Target, an HxlR family transcriptional regulator from Pseudomonadota: MEMPLRPTVLPDCTGVGDVLSRIGDKWSVQIIVVLHDSAQRFNGVKRGVPGISQQMLTRTLRNLERDGLVDRTVRASKPPQVEYVLTPLGRSLAGPVRALAAWAIEHRAAICDSRTTFDASEDENAHR

Starting nanobody, numbered sequentially along the chain: EVQLVESGGGLVQAGGSLRLSCVASGINLSEYLLAWYRQPPGNERDWVATIYRHKTYDADSVKGRFTVSRDNAKNTLYLQMNSLEPEDTATYYCWDDDLSIWGQGTLVTVSS

Computed backbone of the complex, before any changes:
């Protein structure tokens, strides 16, 4: 077995793996889907992502902003208001993300069935 | 739980000054759009001032007299009110735009 790479001195942006990890995050995916339709205030995003906590939403939005996928914009009004919007980069990702979400929704039952069968098999083996 | 708690209100004579404070708990106020609103007796809440990152925005009615600021180390929003007029009499509220939450308010009364 080969030794793994030594990651402790890698730069902050270490390549495709970091980007793919962000895309695979379930909260990030759902936020991108919500923002694809329109710019949203914080609580609008929270309503569109069932089960997300305020702390998790804050962290995830900050990470998406750091990655250049989401902007926090101040609307020119009196009073000013903050909205979250997909950047052009974030919009280019929305299509692939929506396709993955659709696949997951379509096949969730089959995946759950497979897990049930696997888990039952594991329990039976453990008793032997 | 997220809470915003205002303080520093009171009775002051026209021409006087007050500084209001809004202490946040449950969140870190840095990078958020934070604002002061006021509700004069018998009227709706009016926007007063906003701070976002390093920029501030003021309603025309308070420009040059009120200054909004933030101390990130204390997780506190401030409103410095100078040259107070009786028309500034109101309950003053702290507001976080990202979370759409209000504080409980602090009363400012400016006597002539």
């Amino acid at each position: 077995m080969e030794m793994p790479l030594r990651p402790t001195v890698l730069p902050d942006c270490t390549g495709v793996g970091d980007v793919l990890s962000r895309i695979g995050d379930k909260w990030s995916v759902q936020i991108i889907v919500v923002l694809h339709d329109s710019a949203q205030r914080f609580n609008g995003v929270k309503r569109g992502v069932p089960g997300i906590s305020q702390q998790m939403l804050t962290r995830t939005l900050r990470n998406l902003e750091r990655d250049g996928l989401v902007d926090r914009t101040v609307r020119a009004s009196k009073p000013p208001q903050v909205e979250y919007v997909l950047t052009p980069l974030g919009r280019s990702l929305a299509g692939p993300v929506r396709a993955l979400a659709a696949w997951a929704i379509e096949h969730r039952a089959a995946i759950c069935d497979s897990r049930t069968t696997f888990d039952a098999s594991e329990d039976e083996n453990a008793h032997r | 739980e997220v809470q915003l708690v205002e303080s520093g209100g009171g009775l002051v004579q026209a021409g006087g000054s007050l500084r209001l404070s809004c202490v946040a708990s449950g969140i870190n106020l840095s990078e958020y759009l934070l604002a002061w609103y006021r509700q004069p007796p018998g009227n709706e809440r009016d926007w007063v001032a906003t701070i976002y990152r390093h920029k501030t925005y003021d309603a025309d009615s308070v420009k040059g007299r009120f200054t909004v600021s933030r101390d990130n180390a204390k997780n506190t929003l401030y409103l410095q009110m100078n040259s107070l007029e009786p028309e500034d009499t109101a309950t003053y509220y702290c507001w976080d735009d990202d979370l759409s939450i209000w504080g409980q308010g602090t009363l400012v009364t400016v006597s002539s």

Every structure and effect described here was computed, and none has been confirmed by experiment.

## Candidate 1: positions 32 and 57

The edits p.Tyr32His + p.Tyr57Phe left predicted affinity essentially unchanged, and the starting design remained the parent sequence. In the binder's CDR1, histidine only grazed target Thr58 and Arg72, as tyrosine had. In CDR2, Phe57 preserved the packing against target Pro80, which suggested that this contact relied on the ring rather than its hydroxyl.

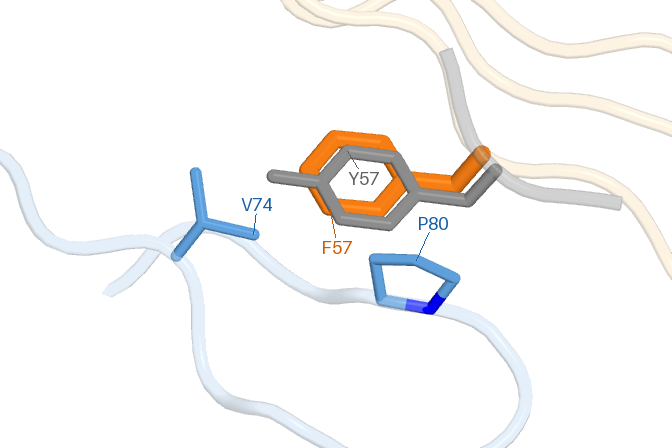
The p.Tyr57Phe edit near target Val74 and Pro80, with the old side chain gray, the new one orange and target residues blue, as in all the close-ups. Throughout, dashed lines are the polar contacts of just the one model drawn; a bond that most other predictions lack is treated as absent in the text.

## Candidate 2: positions 52 and 97

With p.Tyr52Arg + p.Asp97Arg, the nanobody was expected to be a weaker binder. In the parent sequence, Tyr52 of CDR2 lay against target Arg72 and Val74, while Asp97 of CDR3 formed a salt bridge with target Arg41 and a hydrogen bond to the backbone of target Val82. Neither new side chain could be placed reliably. Each edit brought positive charge to a site beside a target arginine, so repulsion was a plausible cause.

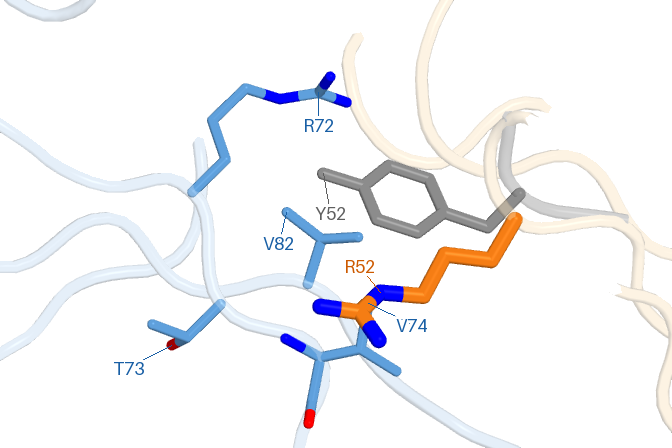
The p.Tyr52Arg edit, laid onto the earlier design's pose, with target Arg72, Thr73, Val74 and Val82.

## Candidate 3: position 53

The CDR2 edit p.Arg53Leu came out about level in the prediction and was not kept. Binder Arg53 had formed a salt bridge with target Glu65 while lying close to the like charge of target Arg72. Removing an attraction and a repulsion together may have had little net effect, although the position of the leucine was too uncertain to confirm this.

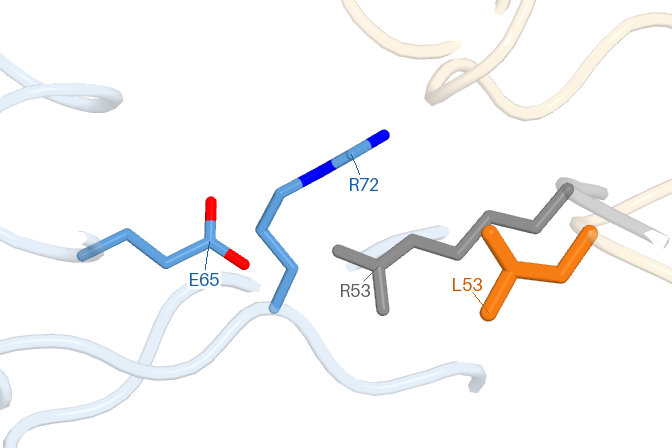
The p.Arg53Leu edit with target Glu65 and Arg72.

## Candidate 4: positions 52 and 97

The pair p.Tyr52Gly + p.Asp97Ser was expected to reduce affinity. Glycine removed the ring that had covered target Arg72 and Val74, and serine lacked the charge to pair with target Arg41. The model gave no dependable placement for either. Since no positive charge was added this time, simply losing the original interactions appeared costly, though the cost could not be divided between the edits.

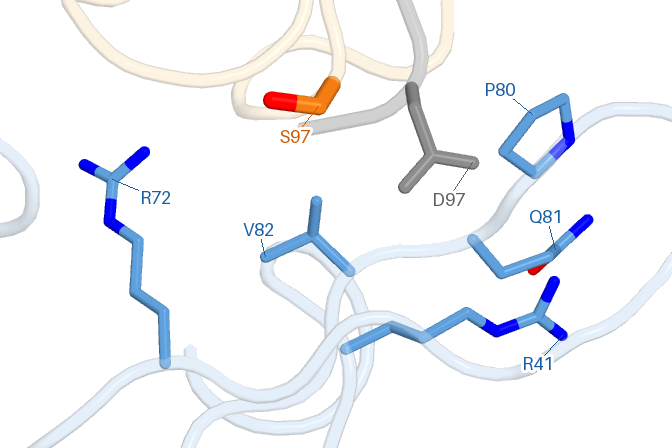
The p.Asp97Ser edit with target Arg41, Arg72, Pro80, Gln81 and Val82.

## Candidate 5: positions 52 and 58

Carrying p.Tyr52Gln + p.Asp58Glu in CDR2, this candidate came out behind in the prediction. Binder Asp58 had made only marginal contact with target Lys78, and the edit preserved its charge. The likelier culprit was therefore glutamine, a flexible, polar substitute for a ring that had rested on target Arg72 and Val74. The geometry of both new residues remained unresolved.

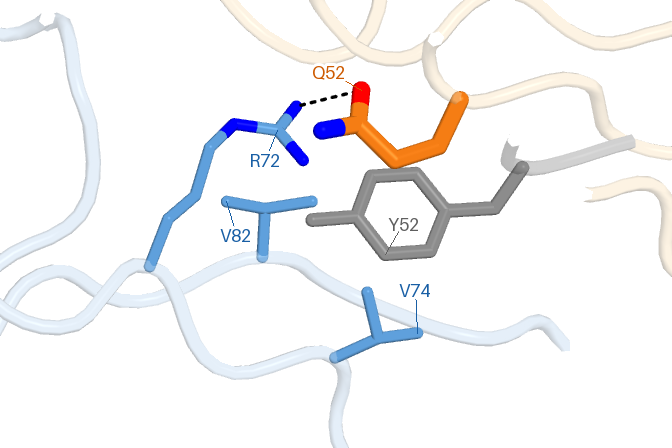
The p.Tyr52Gln edit with target Arg72, Val74 and Val82.

## Candidate 6: positions 98 and 99

Together, p.Asp98Glu + p.Leu99Phe in CDR3 were expected to enhance affinity, and the candidate became the parent sequence. Binder Asp98 had formed a salt bridge with target Arg72 and a hydrogen bond with target Tyr84. The longer Glu98 gave up the bridge, kept the hydrogen bond, and packed against target Phe42 and Tyr84. Binder Phe99, like the leucine before it, lay against target Phe42 and Gln54, but the backbone hydrogen bond to target Asn43 disappeared. Binder Tyr52 also lost its packing on target Arg72.

Fuller coverage of the target's aromatic patch may have outweighed these losses. Neither edit was tried alone, so the credit belonged to the pair.

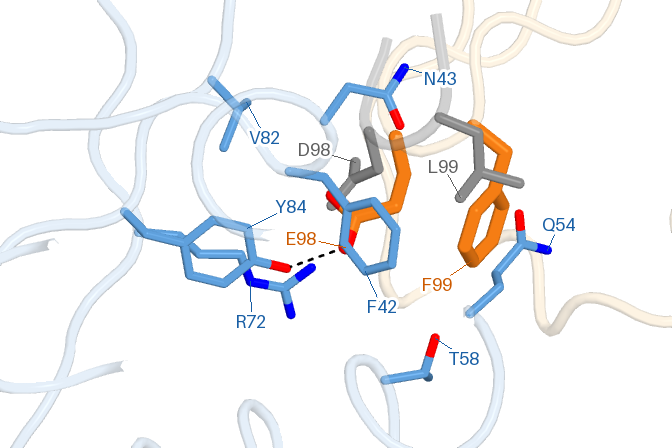
The p.Asp98Glu + p.Leu99Phe edits with target Phe42, Asn43, Gln54, Thr58, Arg72, Val82 and Tyr84.

## Candidate 7: position 50

Introducing p.Thr50Trp into CDR2 was expected to reduce affinity. Tryptophan still touched target Pro80, as threonine had, but its neighbors suffered: binder Trp47 and Tyr57 lost their packing on that proline, and binder Leu33 lost its contact with target Gln81. The bulky ring seemed to crowd a site where several side chains had shared the target loop.

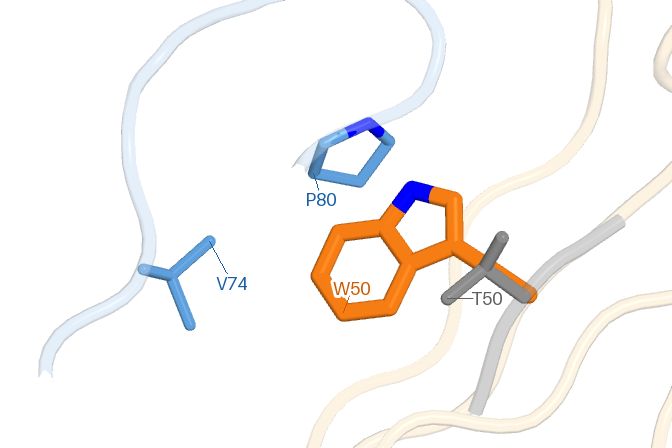
The p.Thr50Trp edit with target Val74 and Pro80.

## Candidate 8: positions 33 and 98

The combination p.Leu33Tyr + p.Glu98Ile came out far behind in the prediction. Leu33, in the binder's CDR1, had nestled against target Pro80, Gln81 and Val82, and binder Glu98 had hydrogen-bonded to target Tyr84. Neither replacement took up a well-defined position. Tyrosine may have been too large for the first site, and isoleucine had no polar group to supply the bond at the second. Either could have caused the decline.

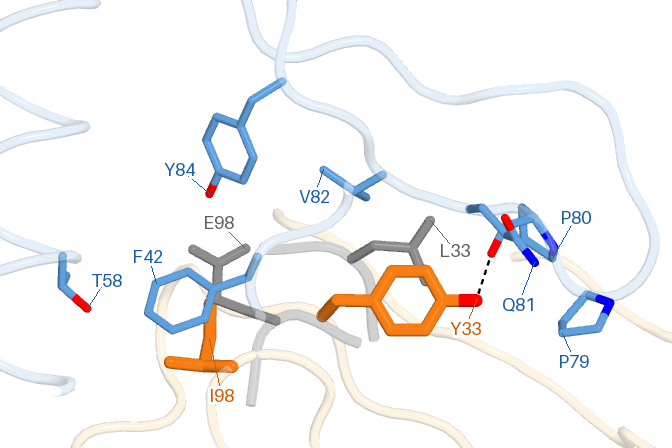
The p.Leu33Tyr + p.Glu98Ile edits with target Phe42, Thr58, Pro79, Pro80, Gln81, Val82 and Tyr84.

## Candidate 9: position 32

On its own, p.Tyr32Phe was expected to yield a much weaker binder. Binder Tyr32 had only brushed target Thr58 and Arg72, and the phenylalanine could not be located with confidence, so the contacts did not explain so large an effect. Histidine had been tolerated here in candidate 1, in a different background. A need for some polar character would fit both results, but remained conjecture.

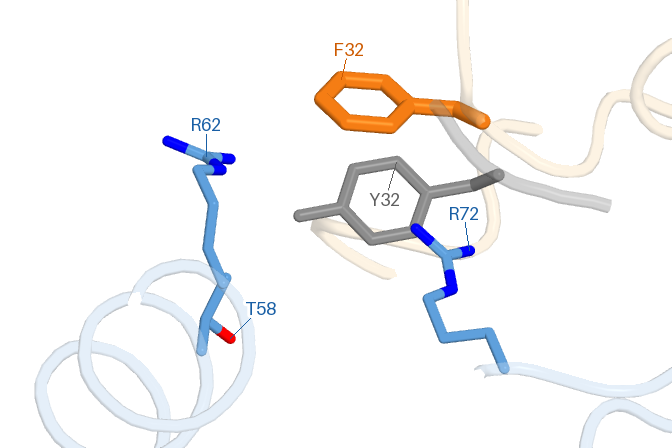
The p.Tyr32Phe edit with target Thr58, Arg62 and Arg72.

## Candidate 10: position 99

The edit p.Phe99Pro came out behind the parent sequence in the prediction. Binder Phe99 had packed against target Phe42 and Gln54; where the proline sat was unclear. Proline offers less nonpolar surface than either phenylalanine or leucine and restricts the backbone, so it may have both uncovered the patch and distorted CDR3.

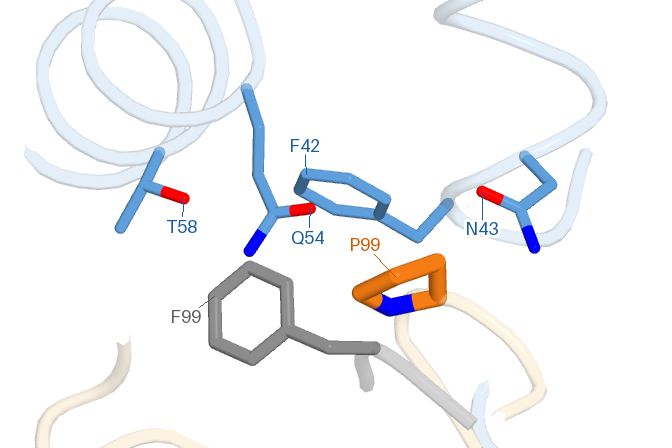
The p.Phe99Pro edit with target Phe42, Asn43, Gln54 and Thr58.

## Candidate 11: position 33

A large reduction in affinity was expected from p.Leu33Glu. The binder's leucine had fitted against the largely nonpolar surface of target Pro80, Gln81 and Val82, whereas glutamate found no well-supported position. Burying a carboxylate means stripping away its water, a cost that this surface probably could not repay. This single edit established the sensitivity of position 33, which candidate 8 had left open.

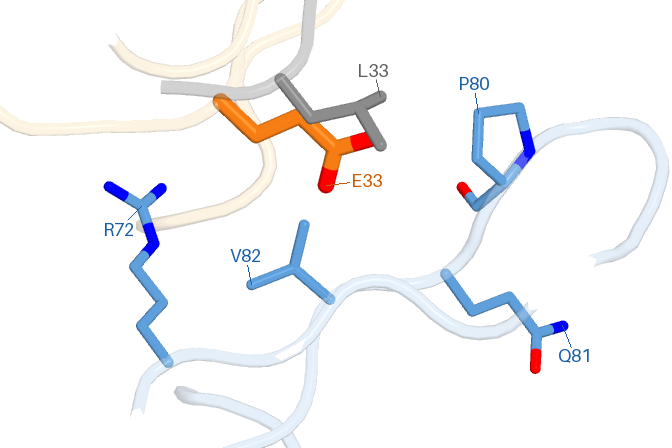
The p.Leu33Glu edit with target Arg72, Pro80, Gln81 and Val82.

## Candidate 12: position 100

The CDR3 edit p.Ser100Glu was expected to enhance affinity greatly, and it was carried into the parent sequence. Binder Ser100 had scarcely reached target Asn43. Glutamate formed a hydrogen bond with that residue and a salt bridge with target Arg41, already the partner of binder Asp97. The gain most likely came from giving an underused position the length and charge to engage both residues.

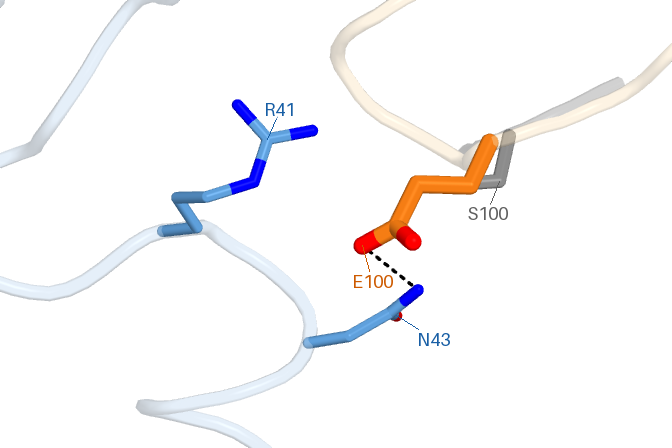
The p.Ser100Glu edit with target Arg41 and Asn43.

## Candidate 13: positions 52 and 58

The candidate bearing p.Tyr52Leu + p.Asp58Glu was expected to be a weaker binder. In the parent sequence, Tyr52 now rested on target Val74 and Val82, which leucine only skimmed. Binder Glu58 held no consistent contact in place of the aspartate's faint one with target Lys78, and the salt bridge from binder Arg53 to target Glu65 was lost. Hydrophobicity alone seemed insufficient at position 52, although a contribution from Glu58 could not be excluded.

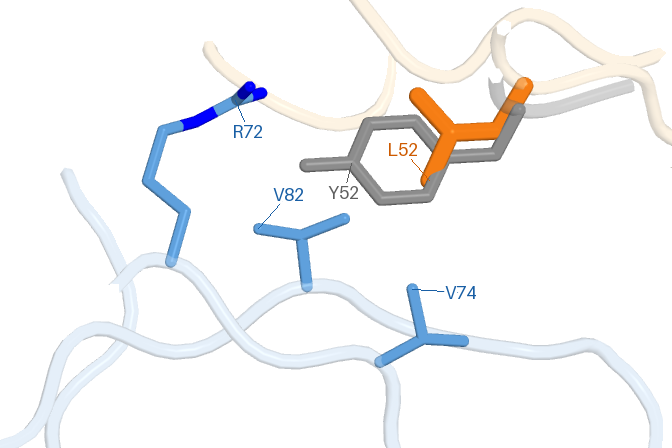
The p.Tyr52Leu edit with target Arg72, Val74 and Val82.

## Candidate 14: positions 57 and 100

In the prediction, p.Tyr57Asn + p.Glu100Asp came out far behind. Binder Asn57 retained only a trace of the ring's contact with target Pro80. Binder Asp100 lost both the salt bridge to target Arg41 and the hydrogen bond to target Asn43, despite keeping the negative charge; being one methylene shorter, it apparently fell out of reach. New packing between binder Asp97 and target Gln81 did not make up for the combined losses.

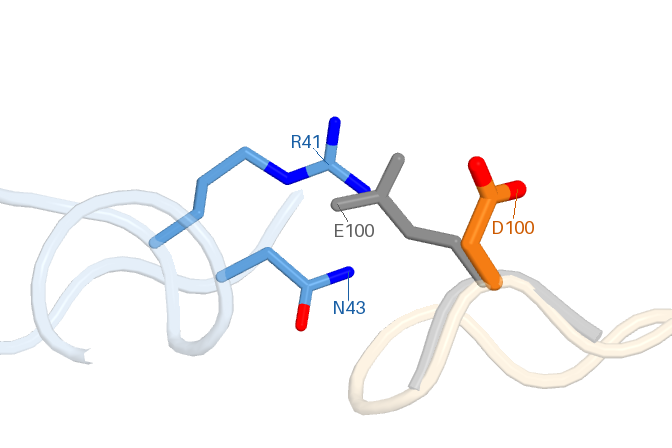
The p.Glu100Asp edit with target Arg41 and Asn43.

## Candidate 15: positions 50 and 52

With p.Thr50Ala + p.Tyr52Trp, the candidate came out ahead in the prediction and became the parent sequence. Binder Ala50 maintained the contact with target Pro80. Binder Trp52 kept tyrosine's packing on target Val74 and Val82 and also extended to target Arg72, while binder Leu33 lost its contact with target Gln81. The broad indole ring plausibly suited a surface made of valines and an arginine side chain. Alanine may have made room for it, but the two effects were not separated.

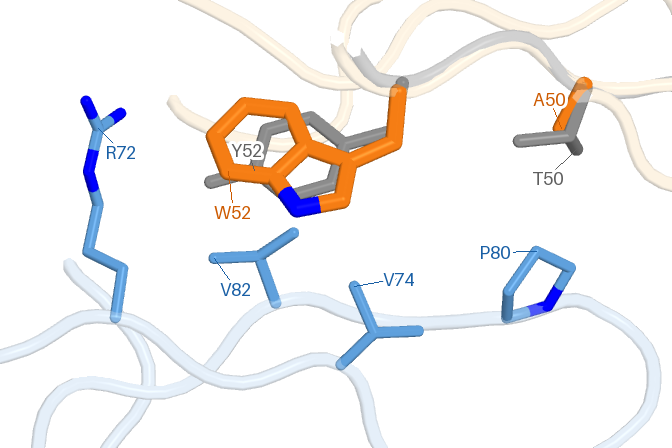
The p.Thr50Ala + p.Tyr52Trp edits with target Arg72, Val74, Pro80 and Val82.

## Candidate 16: positions 33 and 98

The edits p.Leu33Glu + p.Glu98Tyr were expected to reduce affinity sharply. They replaced the leucine lying against target Pro80 and Val82 and the glutamate bonded to target Tyr84, and the arrangement of both substitutes was uncertain. Because Glu33 alone had already been very damaging in candidate 11, this result said little about Tyr98.

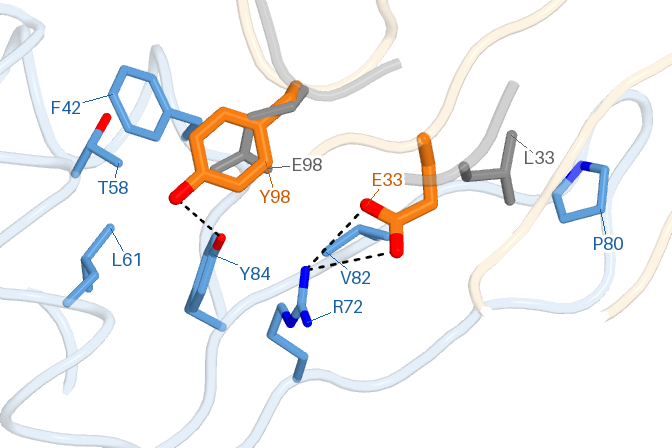
The p.Leu33Glu + p.Glu98Tyr edits with target Phe42, Thr58, Leu61, Arg72, Pro80, Val82 and Tyr84.

## Candidate 17: position 98

Tried alone, p.Glu98Tyr was expected to give a far weaker binder. Tyrosine packed against target Phe42 and Tyr84, as glutamate had, and also against target Thr58, to which it formed a hydrogen bond. It lost, however, the hydrogen bond to target Tyr84 that both aspartate and glutamate had supplied. That bond, or negative charge near target Arg72, apparently mattered more than the added packing.

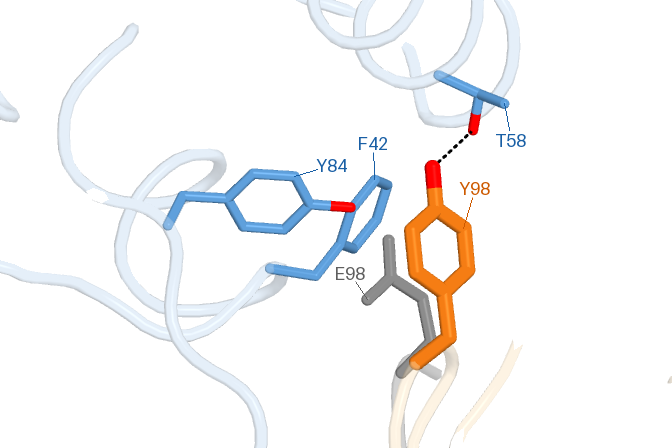
The p.Glu98Tyr edit with target Phe42, Thr58 and Tyr84.

## What the predictions favored

The best design overall was candidate 15, which carried p.Thr50Ala + p.Tyr52Trp + p.Asp98Glu + p.Leu99Phe + p.Ser100Glu. It was expected to be a much stronger binder than the starting nanobody, and its interface was modelled with confidence.

Final sequence: EVQLVESGGGLVQAGGSLRLSCVASGINLSEYLLAWYRQPPGNERDWVAAIWRHKTYDADSVKGRFTVSRDNAKNTLYLQMNSLEPEDTATYYCWDDEFEIWGQGTLVTVSS

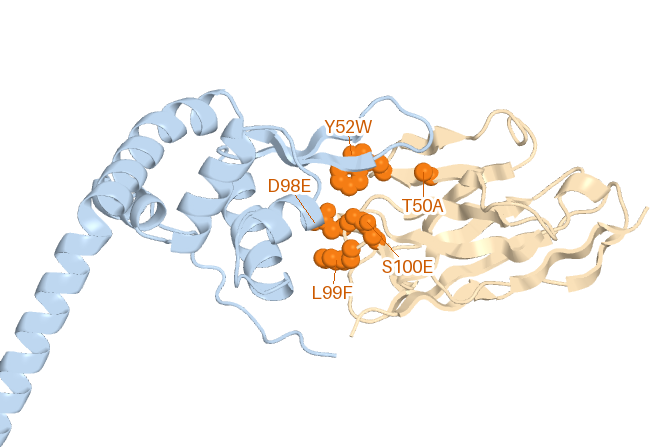
The whole final complex, with the target pale blue, the binder pale orange and the side chains that differ from the start shown as orange spheres.

Around target Pro80, Val74 and Val82, the predictions favored closely fitted nonpolar side chains on the binder: leucine at 33, a small residue at 50, and aromatic rings at 52 and 57, alongside framework Trp47. Tryptophan at 52 did best, in partnership with Ala50. Charged partners bordered this packing, with binder Glu31, Arg53 and Asp60 facing target Arg62, Glu65 and Lys78 respectively, although Arg53 appeared replaceable.

In the binder's CDR3, the predictions favored acidic residues around a hydrophobic one: Asp97 for target Arg41, Glu98 for target Tyr84, Phe99 against target Phe42 and Gln54, and Glu100 to reach target Arg41 and Asn43. Glu100 gave the clearest gain from a single edit.

On the binder, the predictions argued against phenylalanine at 32, negative charge at 33, bulk at 50, tyrosine at 98 and proline at 99. Paired edits also cautioned against losing the ring at 52 or 57, removing the acid at 97, and shortening the side chain at 100.